# A nanobody against a Burkholderiaceae UspA domain-containing protein

Target sequence: MPDHYNLLVYYDGSPESRSALLRVSRLAYALSATVHVLSLVDLGWAIGSSLGNLSDVACLQIEGAVKQTLQEALDHLSESGTVARGYVAAGSVVDNMARYAGLLNADLLVLGHRNPRGMARWWGQPSNHAELVKRAAGRAVITVPLD

Starting nanobody, numbered sequentially rather than by an antibody scheme: DVQLVESGGGLVQAGGSLRLSCAASGFTSDNYWEYWGRQAPGKGREWVSGINNERGNTAYASSVKGRFTISRDNAKNTLYLQMNNLKPEDTALYYCVKEELRRENGVYWGQDREYWGQGTQVTVSS

Predicted complex (target, then binder):
């Protein structure tokens, strides 16, 4: 048996990820687990279409906003007495969750899920959850619905 | 004055192998993760493989898993990437990255403390 559990949760400040974070806090308490919070910065179009200086400024602002969002999650977990660490990476949710799951030897992977209402067609897409399960390498994947 | 120097690149036929090395100097901490990235012409940077120095855990991009192996020689402070069964799509500038984990206000931050080498070119001919 492991000497303690590691939970890896994706967090972007969305309502579904905030709901996931609350559930993760309760699970971490029950399991005496460390929580690893992963946030992503999407620099794809900023890098690919940039005019040098504008691209540099936009990248720094995006990175700063993501770090602030991550800090909110870590502050919440700290106030709940949860041992937590934060990570910022670039790229897709599935790739980075799989990468960090391996590097952290995570036991559980947690995503939020939003049932579609109206216009957010690619948000919380079931394909992210399904693709992560394929790459979880035997780790449990927990989906936390917003409902 | 942190330095990362990659070597071991070159021209190789498809199906061939190369071993890349990344020598590090000037680091004062053992709390870091190391990884290899690559950038093909006209494409964005791609994460290839990483190793968590604290525990030795490794991870690989799906495009290279089973063909590439990351390793480290602690005595030489050198990171390696063994690349087998190389394909033309592996053609890229390969660079090593050290990511120092810094604690700030009880929070660990990694991404904005990255150190990059100049890179070593790998060209795989069909």
């Amino acid at each position: 048996m492991p000497d303690h559990y590691n939970l890896l949760v994706y967090y972007d400040g969305s309502p579904e990820s905030r709901s996931a974070l609350l559930r993760v806090s309760r699970l971490a308490y029950a399991l005496s687990a460390t929580v690893h919070v992963l946030s992503l910065v999407d620099l794809g179009w900023a890098i690919g279409s940039s005019l040098g200086n504008l691209s540099d400024v936009a990248c720094l602002q995006i990175e700063g906003a993501v770090k602030q969002t991550l800090q909110e999650a870590l502050d919440h977990l700290s106030e709940s007495g949860t041992v937590a660490r934060g990570y910022v990476a670039a790229g897709s949710v599935v790739d980075n969750m799989a990468r960090y799951a391996g590097l952290l030897n995570a036991d559980l992977l947690v995503l939020g899920h939003r049932n579609p209402r109206g216009m957010a067609r690619w948000w919380g897409q079931p394909s992210n959850h399904a693709e992560l399960v394929k790459r979880a390498a035997g780790r449990a994947v927990i989906t936390v619905p917003l409902d | 004055d942190v330095q990362l120097v990659e070597s071991g690149g070159g021209l190789v036929q498809a199906g061939g192998s190369l071993r890349l090395s990344c020598a590090a100097s000037g680091f004062t901490s053992d709390n870091y993760w190391e990884y290899w990235g690559r950038q093909a012409p006209g494409k964005g940077r791609e994460w290839v493989s990483g190793i968590n120095n604290e525990r030795g855990n490794t991870a690989y991009a799906s495009s290279v898993k089973g063909r590439f192996t990351i390793s480290r020689d602690n005595a030489k402070n050198t990171l390696y990437l063994q690349m087998n069964n190389l394909k033309p799509e592996d053609t890229a500038l390969y660079y090593c990255v050290k990511e120092e984990l810094r604690r700030e206000n009880g929070v660990y931050w990694g991404q904005d403390r990255e150190y990059w080498g100049q890179g070593t070119q790998v060209t795989v001919s069909s």

All structures and binding outcomes here were predicted by computer, not measured.

## CDR3 and CDR2 side chains

The first candidate, Val107→Pro in CDR3, was predicted to bind far more weakly than the starting design. Valine had rested against the target's Leu74, and with proline no reliable pose emerged. Proline restricts the backbone and lacks an amide hydrogen, either of which may have disturbed the loop.

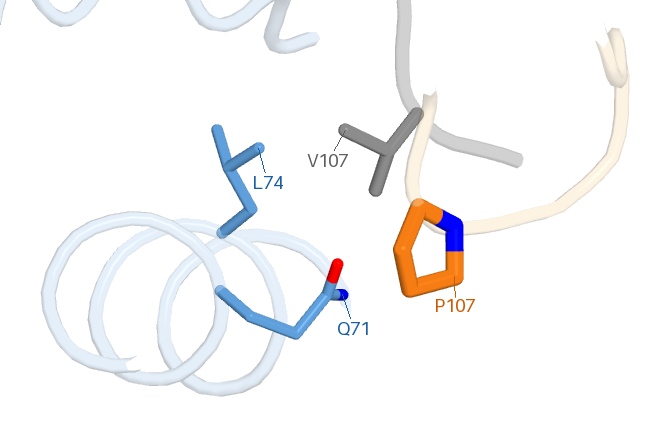
Val107→Pro overlaid on the earlier pose near target Gln71 and Leu74, with the old side chain gray, the new one orange and target residues blue. Here and below, any dashes link polar atoms that lie close in one sampled model; a bond that most other predictions lack is treated as absent in the text.

Asn57→Phe in CDR2 left predicted binding about the same and was not kept. Asparagine had touched the target's Leu103 and hydrogen-bonded to its backbone. Phenylalanine gave up that bond but lay across target Leu103, Leu104 and Asn105. The wider contact may have offset both the missing bond and some CDR3 packing that also disappeared.

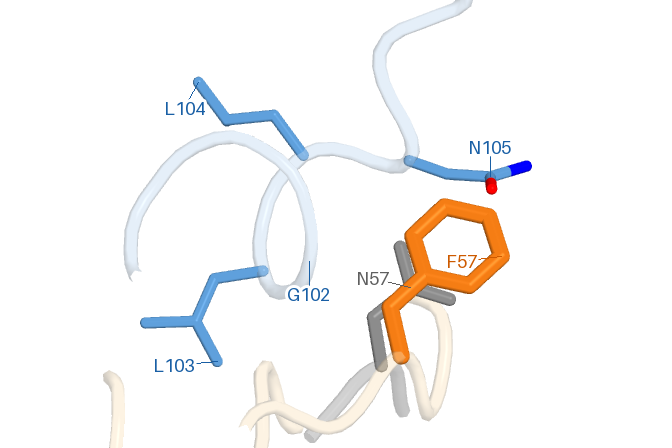
Asn57→Phe beside target Gly102, Leu103, Leu104 and Asn105.

A candidate pairing Gly106→Asp with Gly110→Leu in CDR3 was predicted to bind more tightly and became the running best. Neither glycine had made a steady contact. Asp106 formed a backbone-to-backbone hydrogen bond with Gly86 in a target strand, while Leu110 packed against the ring of target Tyr100. The binder's Val107 traded target Leu74 for Leu70. Replacing flexible glycines may also have steadied the loop, but neither substitution was tested alone.

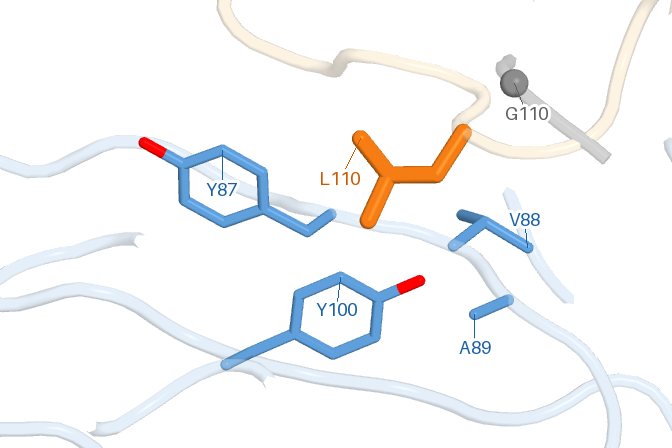
Gly110→Leu near target Tyr87, Val88, Ala89 and Tyr100, with the old binder overlaid on the new pose.

## Contacts with the target's helices

With Ala59→Ile in CDR2, the nanobody was predicted to bind much more weakly than the running best. Isoleucine touched the same target residues as alanine: Arg99, Gly102 and Leu103. The binder's Tyr35 gained contacts there, but its Asn57 lost the hydrogen bond to Leu103. The branched side chain may have been too bulky to let CDR2 sit closely on this helix.

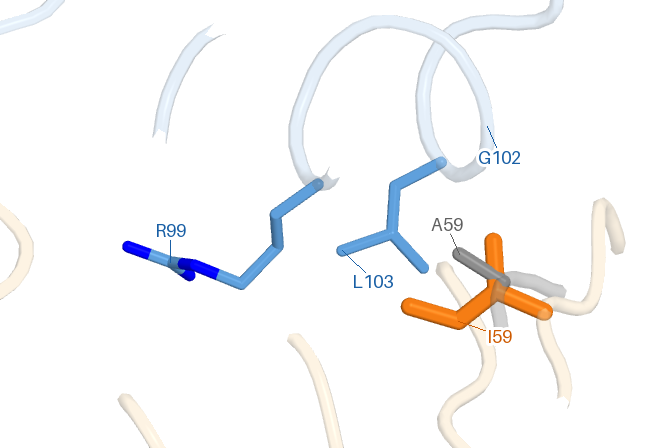
Ala59→Ile against target Arg99, Gly102 and Leu103.

Val107→His also gave far weaker predicted binding. Valine's contact with target Leu70 was hydrophobic, and a larger, polar ring plausibly suited that surface poorly. The candidate had no dependable pose in which to check this.

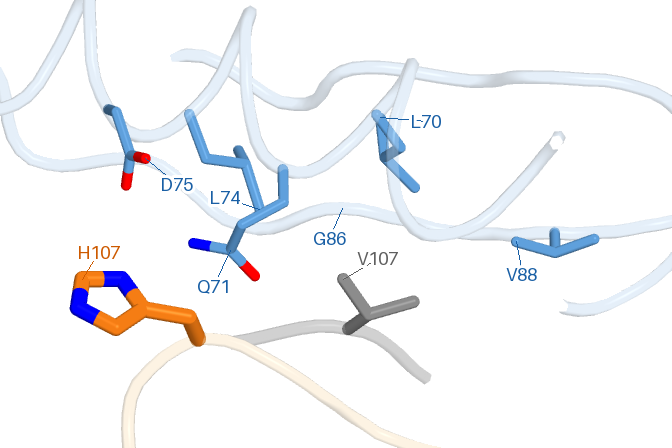
Val107→His overlaid on the earlier pose, with target Leu70, Gln71, Leu74, Asp75, Gly86 and Val88.

The next candidate combined Glu54→Ile in CDR2 with Leu110→Pro in CDR3 and was predicted to bind far more weakly. Glu54 had formed a salt bridge with target Arg85, and Leu110 had packed against target Tyr100. Isoleucine could not supply the charge, and proline may have distorted CDR3. With no trustworthy pose and both changes made together, the cause remained open.

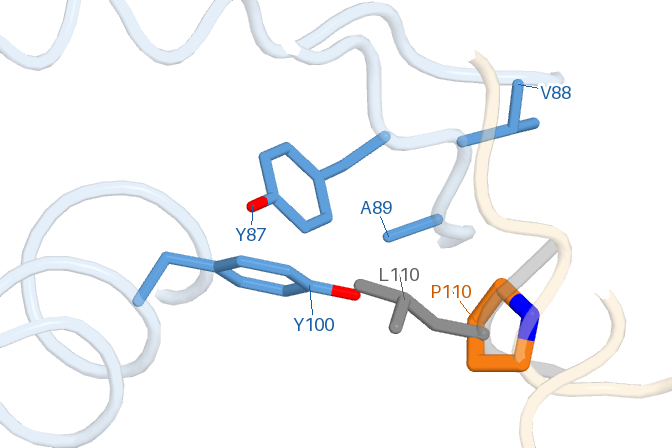
Leu110→Pro near target Tyr87, Val88, Ala89 and Tyr100.

## The strand edge and neighboring patches

Asp106→Met together with Tyr108→Trp was predicted to bind more weakly. In the running best, the binder's Asp106 had bonded to the backbone of target Gly86. Its Tyr108 had made backbone hydrogen bonds with Gly86 and Val88 while packing on Arg85 and Tyr87. In the candidate the pose shifted, methionine found no steady partner, and tryptophan kept only the Arg85 contact. Losing the strand-like pairing probably mattered, which suggested that side-chain changes could cost backbone bonds.

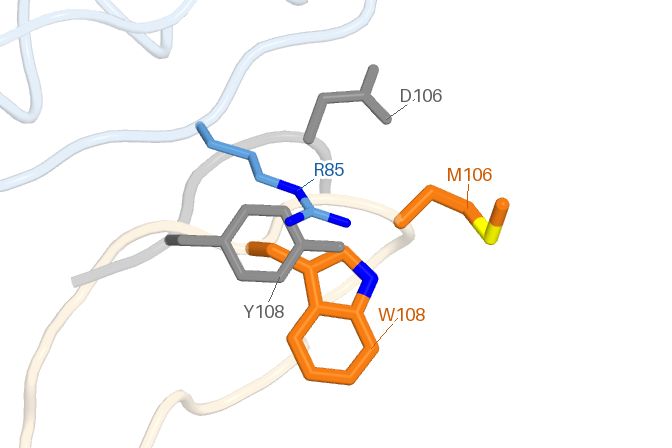
Tyr108→Trp and Asp106→Met with target Arg85, the old binder overlaid on the new pose.

Asn52→Ile in CDR2, made alongside Asn105→Trp in CDR3, led to much weaker predicted binding. Asn52 had packed on target Leu103 and hydrogen-bonded to its backbone, whereas isoleucine only grazed it. The binder's Asn105 had brushed target Gln71, and tryptophan made no lasting contact. The pose moved, and the binder also lost its Asn57 hydrogen bond and Glu54 salt bridge. A loosened CDR2 was a plausible cause, though the substitutions were not separated.

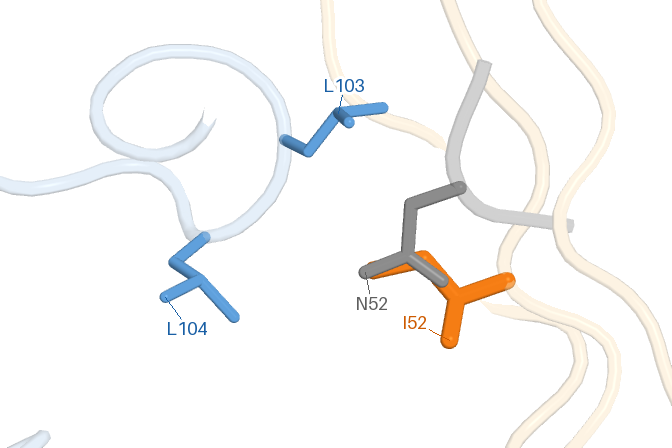
Asn52→Ile beside target Leu103 and Leu104.

A candidate carrying Ala59→Met and, in CDR3, Arg102→Gln was predicted to bind far more weakly. It could not be placed on the target with confidence. The binder's Arg102 had held no steady contact, while Ala59 had sat against target Arg99, Gly102 and Leu103. Crowding at position 59 would fit the isoleucine result, but the lost charge could also have contributed.

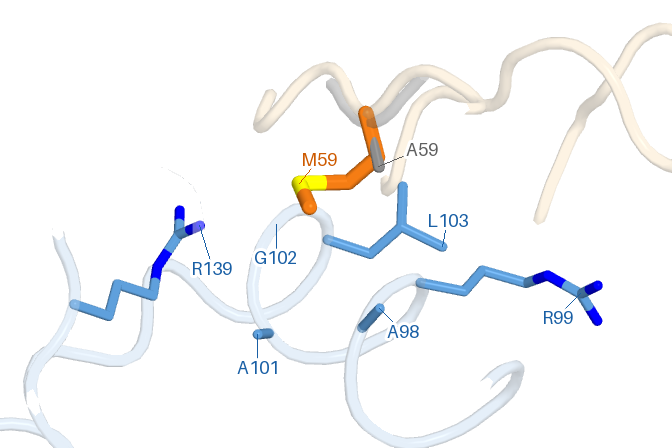
Ala59→Met overlaid on the earlier pose, with target Ala98, Arg99, Ala101, Gly102, Leu103 and Arg139.

For Val107→Asp, predicted binding was again far weaker, and no credible pose was found. Replacing the valine that touched target Leu70 would have put a charge against a hydrophobic surface, where shedding water is costly.

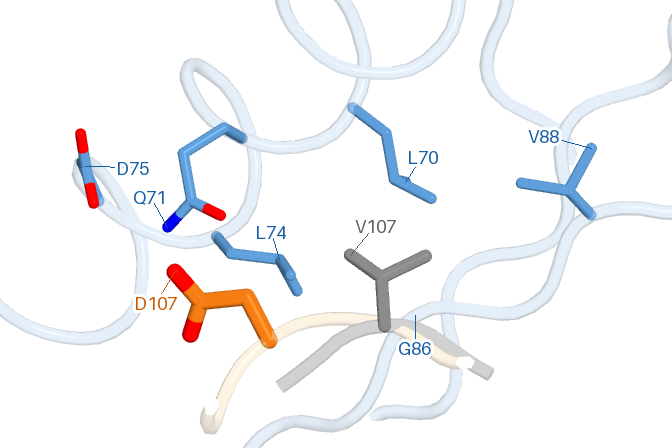
Val107→Asp overlaid on the earlier pose, with target Leu70, Gln71, Leu74, Asp75, Gly86 and Val88.

Asn52→Tyr, on its own, was predicted to bind more weakly. Tyrosine lost asparagine's hydrogen bond to the target Leu103 backbone and scarcely reached that residue. In the shifted pose, the binder's Glu99 gained a salt bridge to target Arg99, but its Trp47, Glu54 and Asn57 all lost contacts. As with isoleucine, the result suggested that a compact hydrogen-bonding side chain helped to seat CDR2.

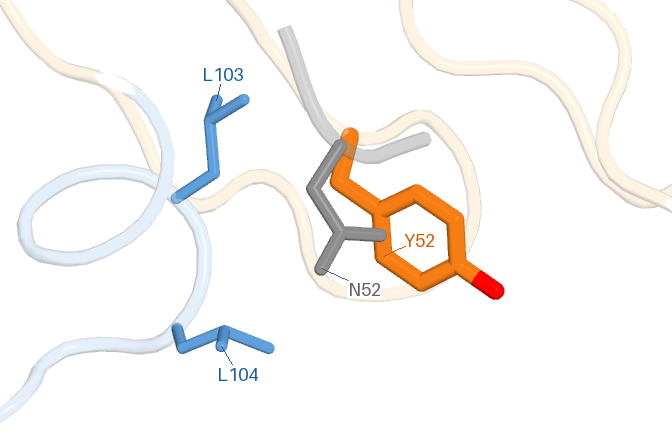
Asn52→Tyr beside target Leu103 and Leu104.

## CDR3 around target Glu63, Lys67 and Val88

Gln111→Tyr was predicted to bind more tightly and became the running best. Glutamine had only skimmed target Val88 and Ala90. Tyrosine packed against Val41, Leu43, Glu63, Val88, Ala89 and Ala90, and hydrogen-bonded to Glu63. An aromatic ring with a polar tip seemed well matched to this hydrophobic patch with an acidic rim. The gain came even though the binder's Glu54 lost its salt bridge to target Arg85.

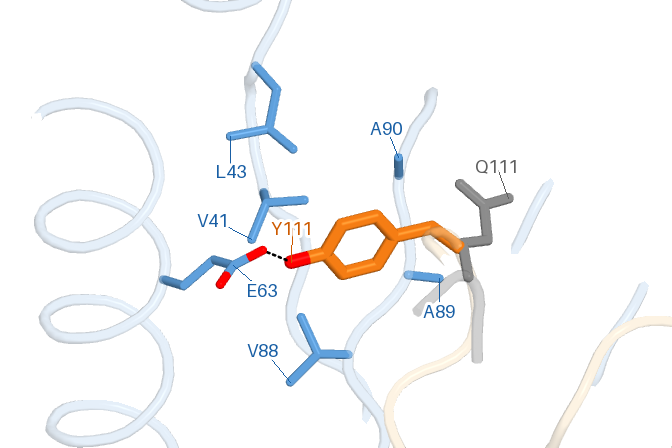
Gln111→Tyr among target Val41, Leu43, Glu63, Val88, Ala89 and Ala90.

Trp109→Phe was predicted to tighten binding and was carried forward. Both rings packed on target Glu63, Lys67 and Val88, so their own contacts did not explain the difference. The smaller ring may have let the loop settle differently: the binder's Arg102 gained a salt bridge to Glu63, although its Glu104 also came near that like charge.

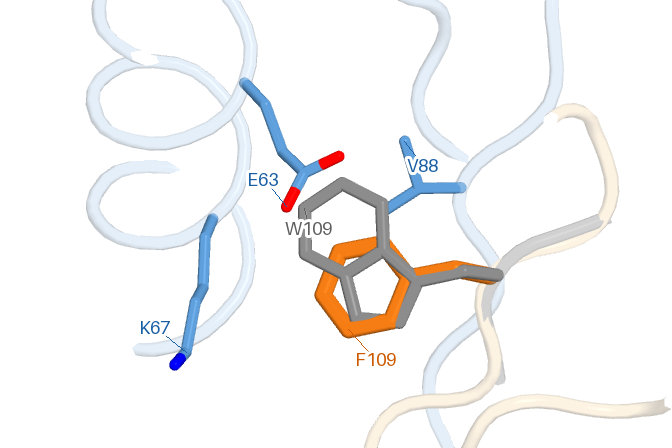
Trp109→Phe against target Glu63, Lys67 and Val88.

Glu104→Asp in CDR3 made little difference to predicted binding, so the running best stood. The shorter acid kept the packing and salt bridge with target Lys67 and no longer lay close to target Glu63. Easing that apparent repulsion brought no clear benefit.

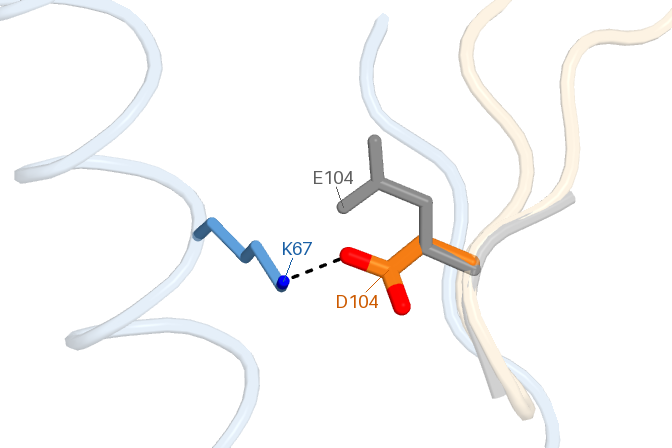
Glu104→Asp beside target Lys67.

The Val107→Ile candidate was predicted to bind about as tightly as the running best and was not adopted. Isoleucine kept the contact with target Leu70 and added Leu74 and Gly86, while the binder's Tyr111 lost its packing on target Ala90. Unlike proline, histidine and aspartate, it preserved valine's branched, hydrophobic character, which probably explained why it was tolerated.

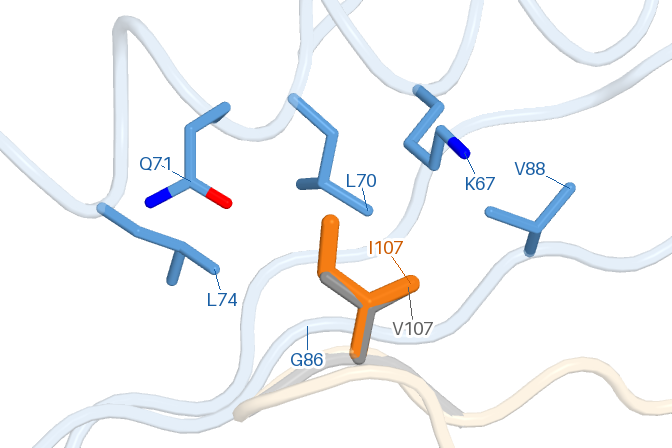
Val107→Ile among target Lys67, Leu70, Gln71, Leu74, Gly86 and Val88.

## The complete interface

The best design carried Gly106→Asp, Trp109→Phe, Gly110→Leu and Gln111→Tyr. It had a confidently modelled interface and was predicted to bind far more tightly than the starting nanobody.

Final sequence: DVQLVESGGGLVQAGGSLRLSCAASGFTSDNYWEYWGRQAPGKGREWVSGINNERGNTAYASSVKGRFTISRDNAKNTLYLQMNNLKPEDTALYYCVKEELRRENDVYFLYDREYWGQGTQVTVSS

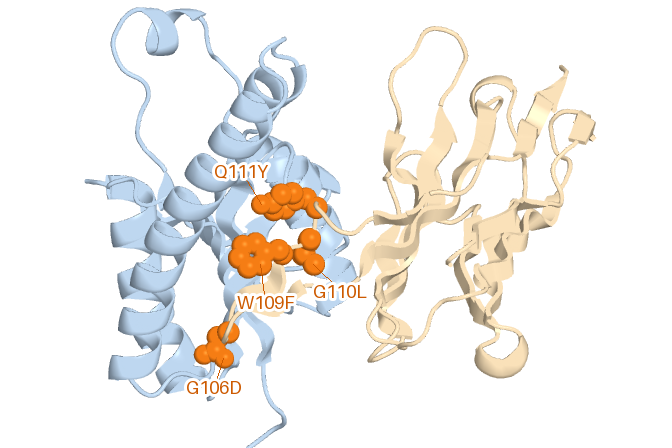
The final complex, with the target pale blue, the binder pale orange and side chains that differ from the start shown as orange spheres.

The predictions favored a CDR3 paired with the target's strand at Gly86 and Val88, through the backbones of Asp106, Tyr108 and Leu110. Along that stretch they favored valine or isoleucine at 107 against target Leu70, phenylalanine over tryptophan at 109, and tyrosine at 111 reaching target Val41, Leu43 and Glu63. Leu110 against target Tyr100 and Asp106 opposite target Arg85 were supported only as a pair. Either acid served at binder position 104, facing target Lys67.

Around target Leu103, where the binder's Trp33 also packed, the predictions favored a hydrogen-bonding asparagine at 52 and a small alanine at 59, while 57 accepted asparagine or phenylalanine. They argued against added bulk at 52 or 59, proline or polar residues at 107, and changes that pulled CDR3 off the strand.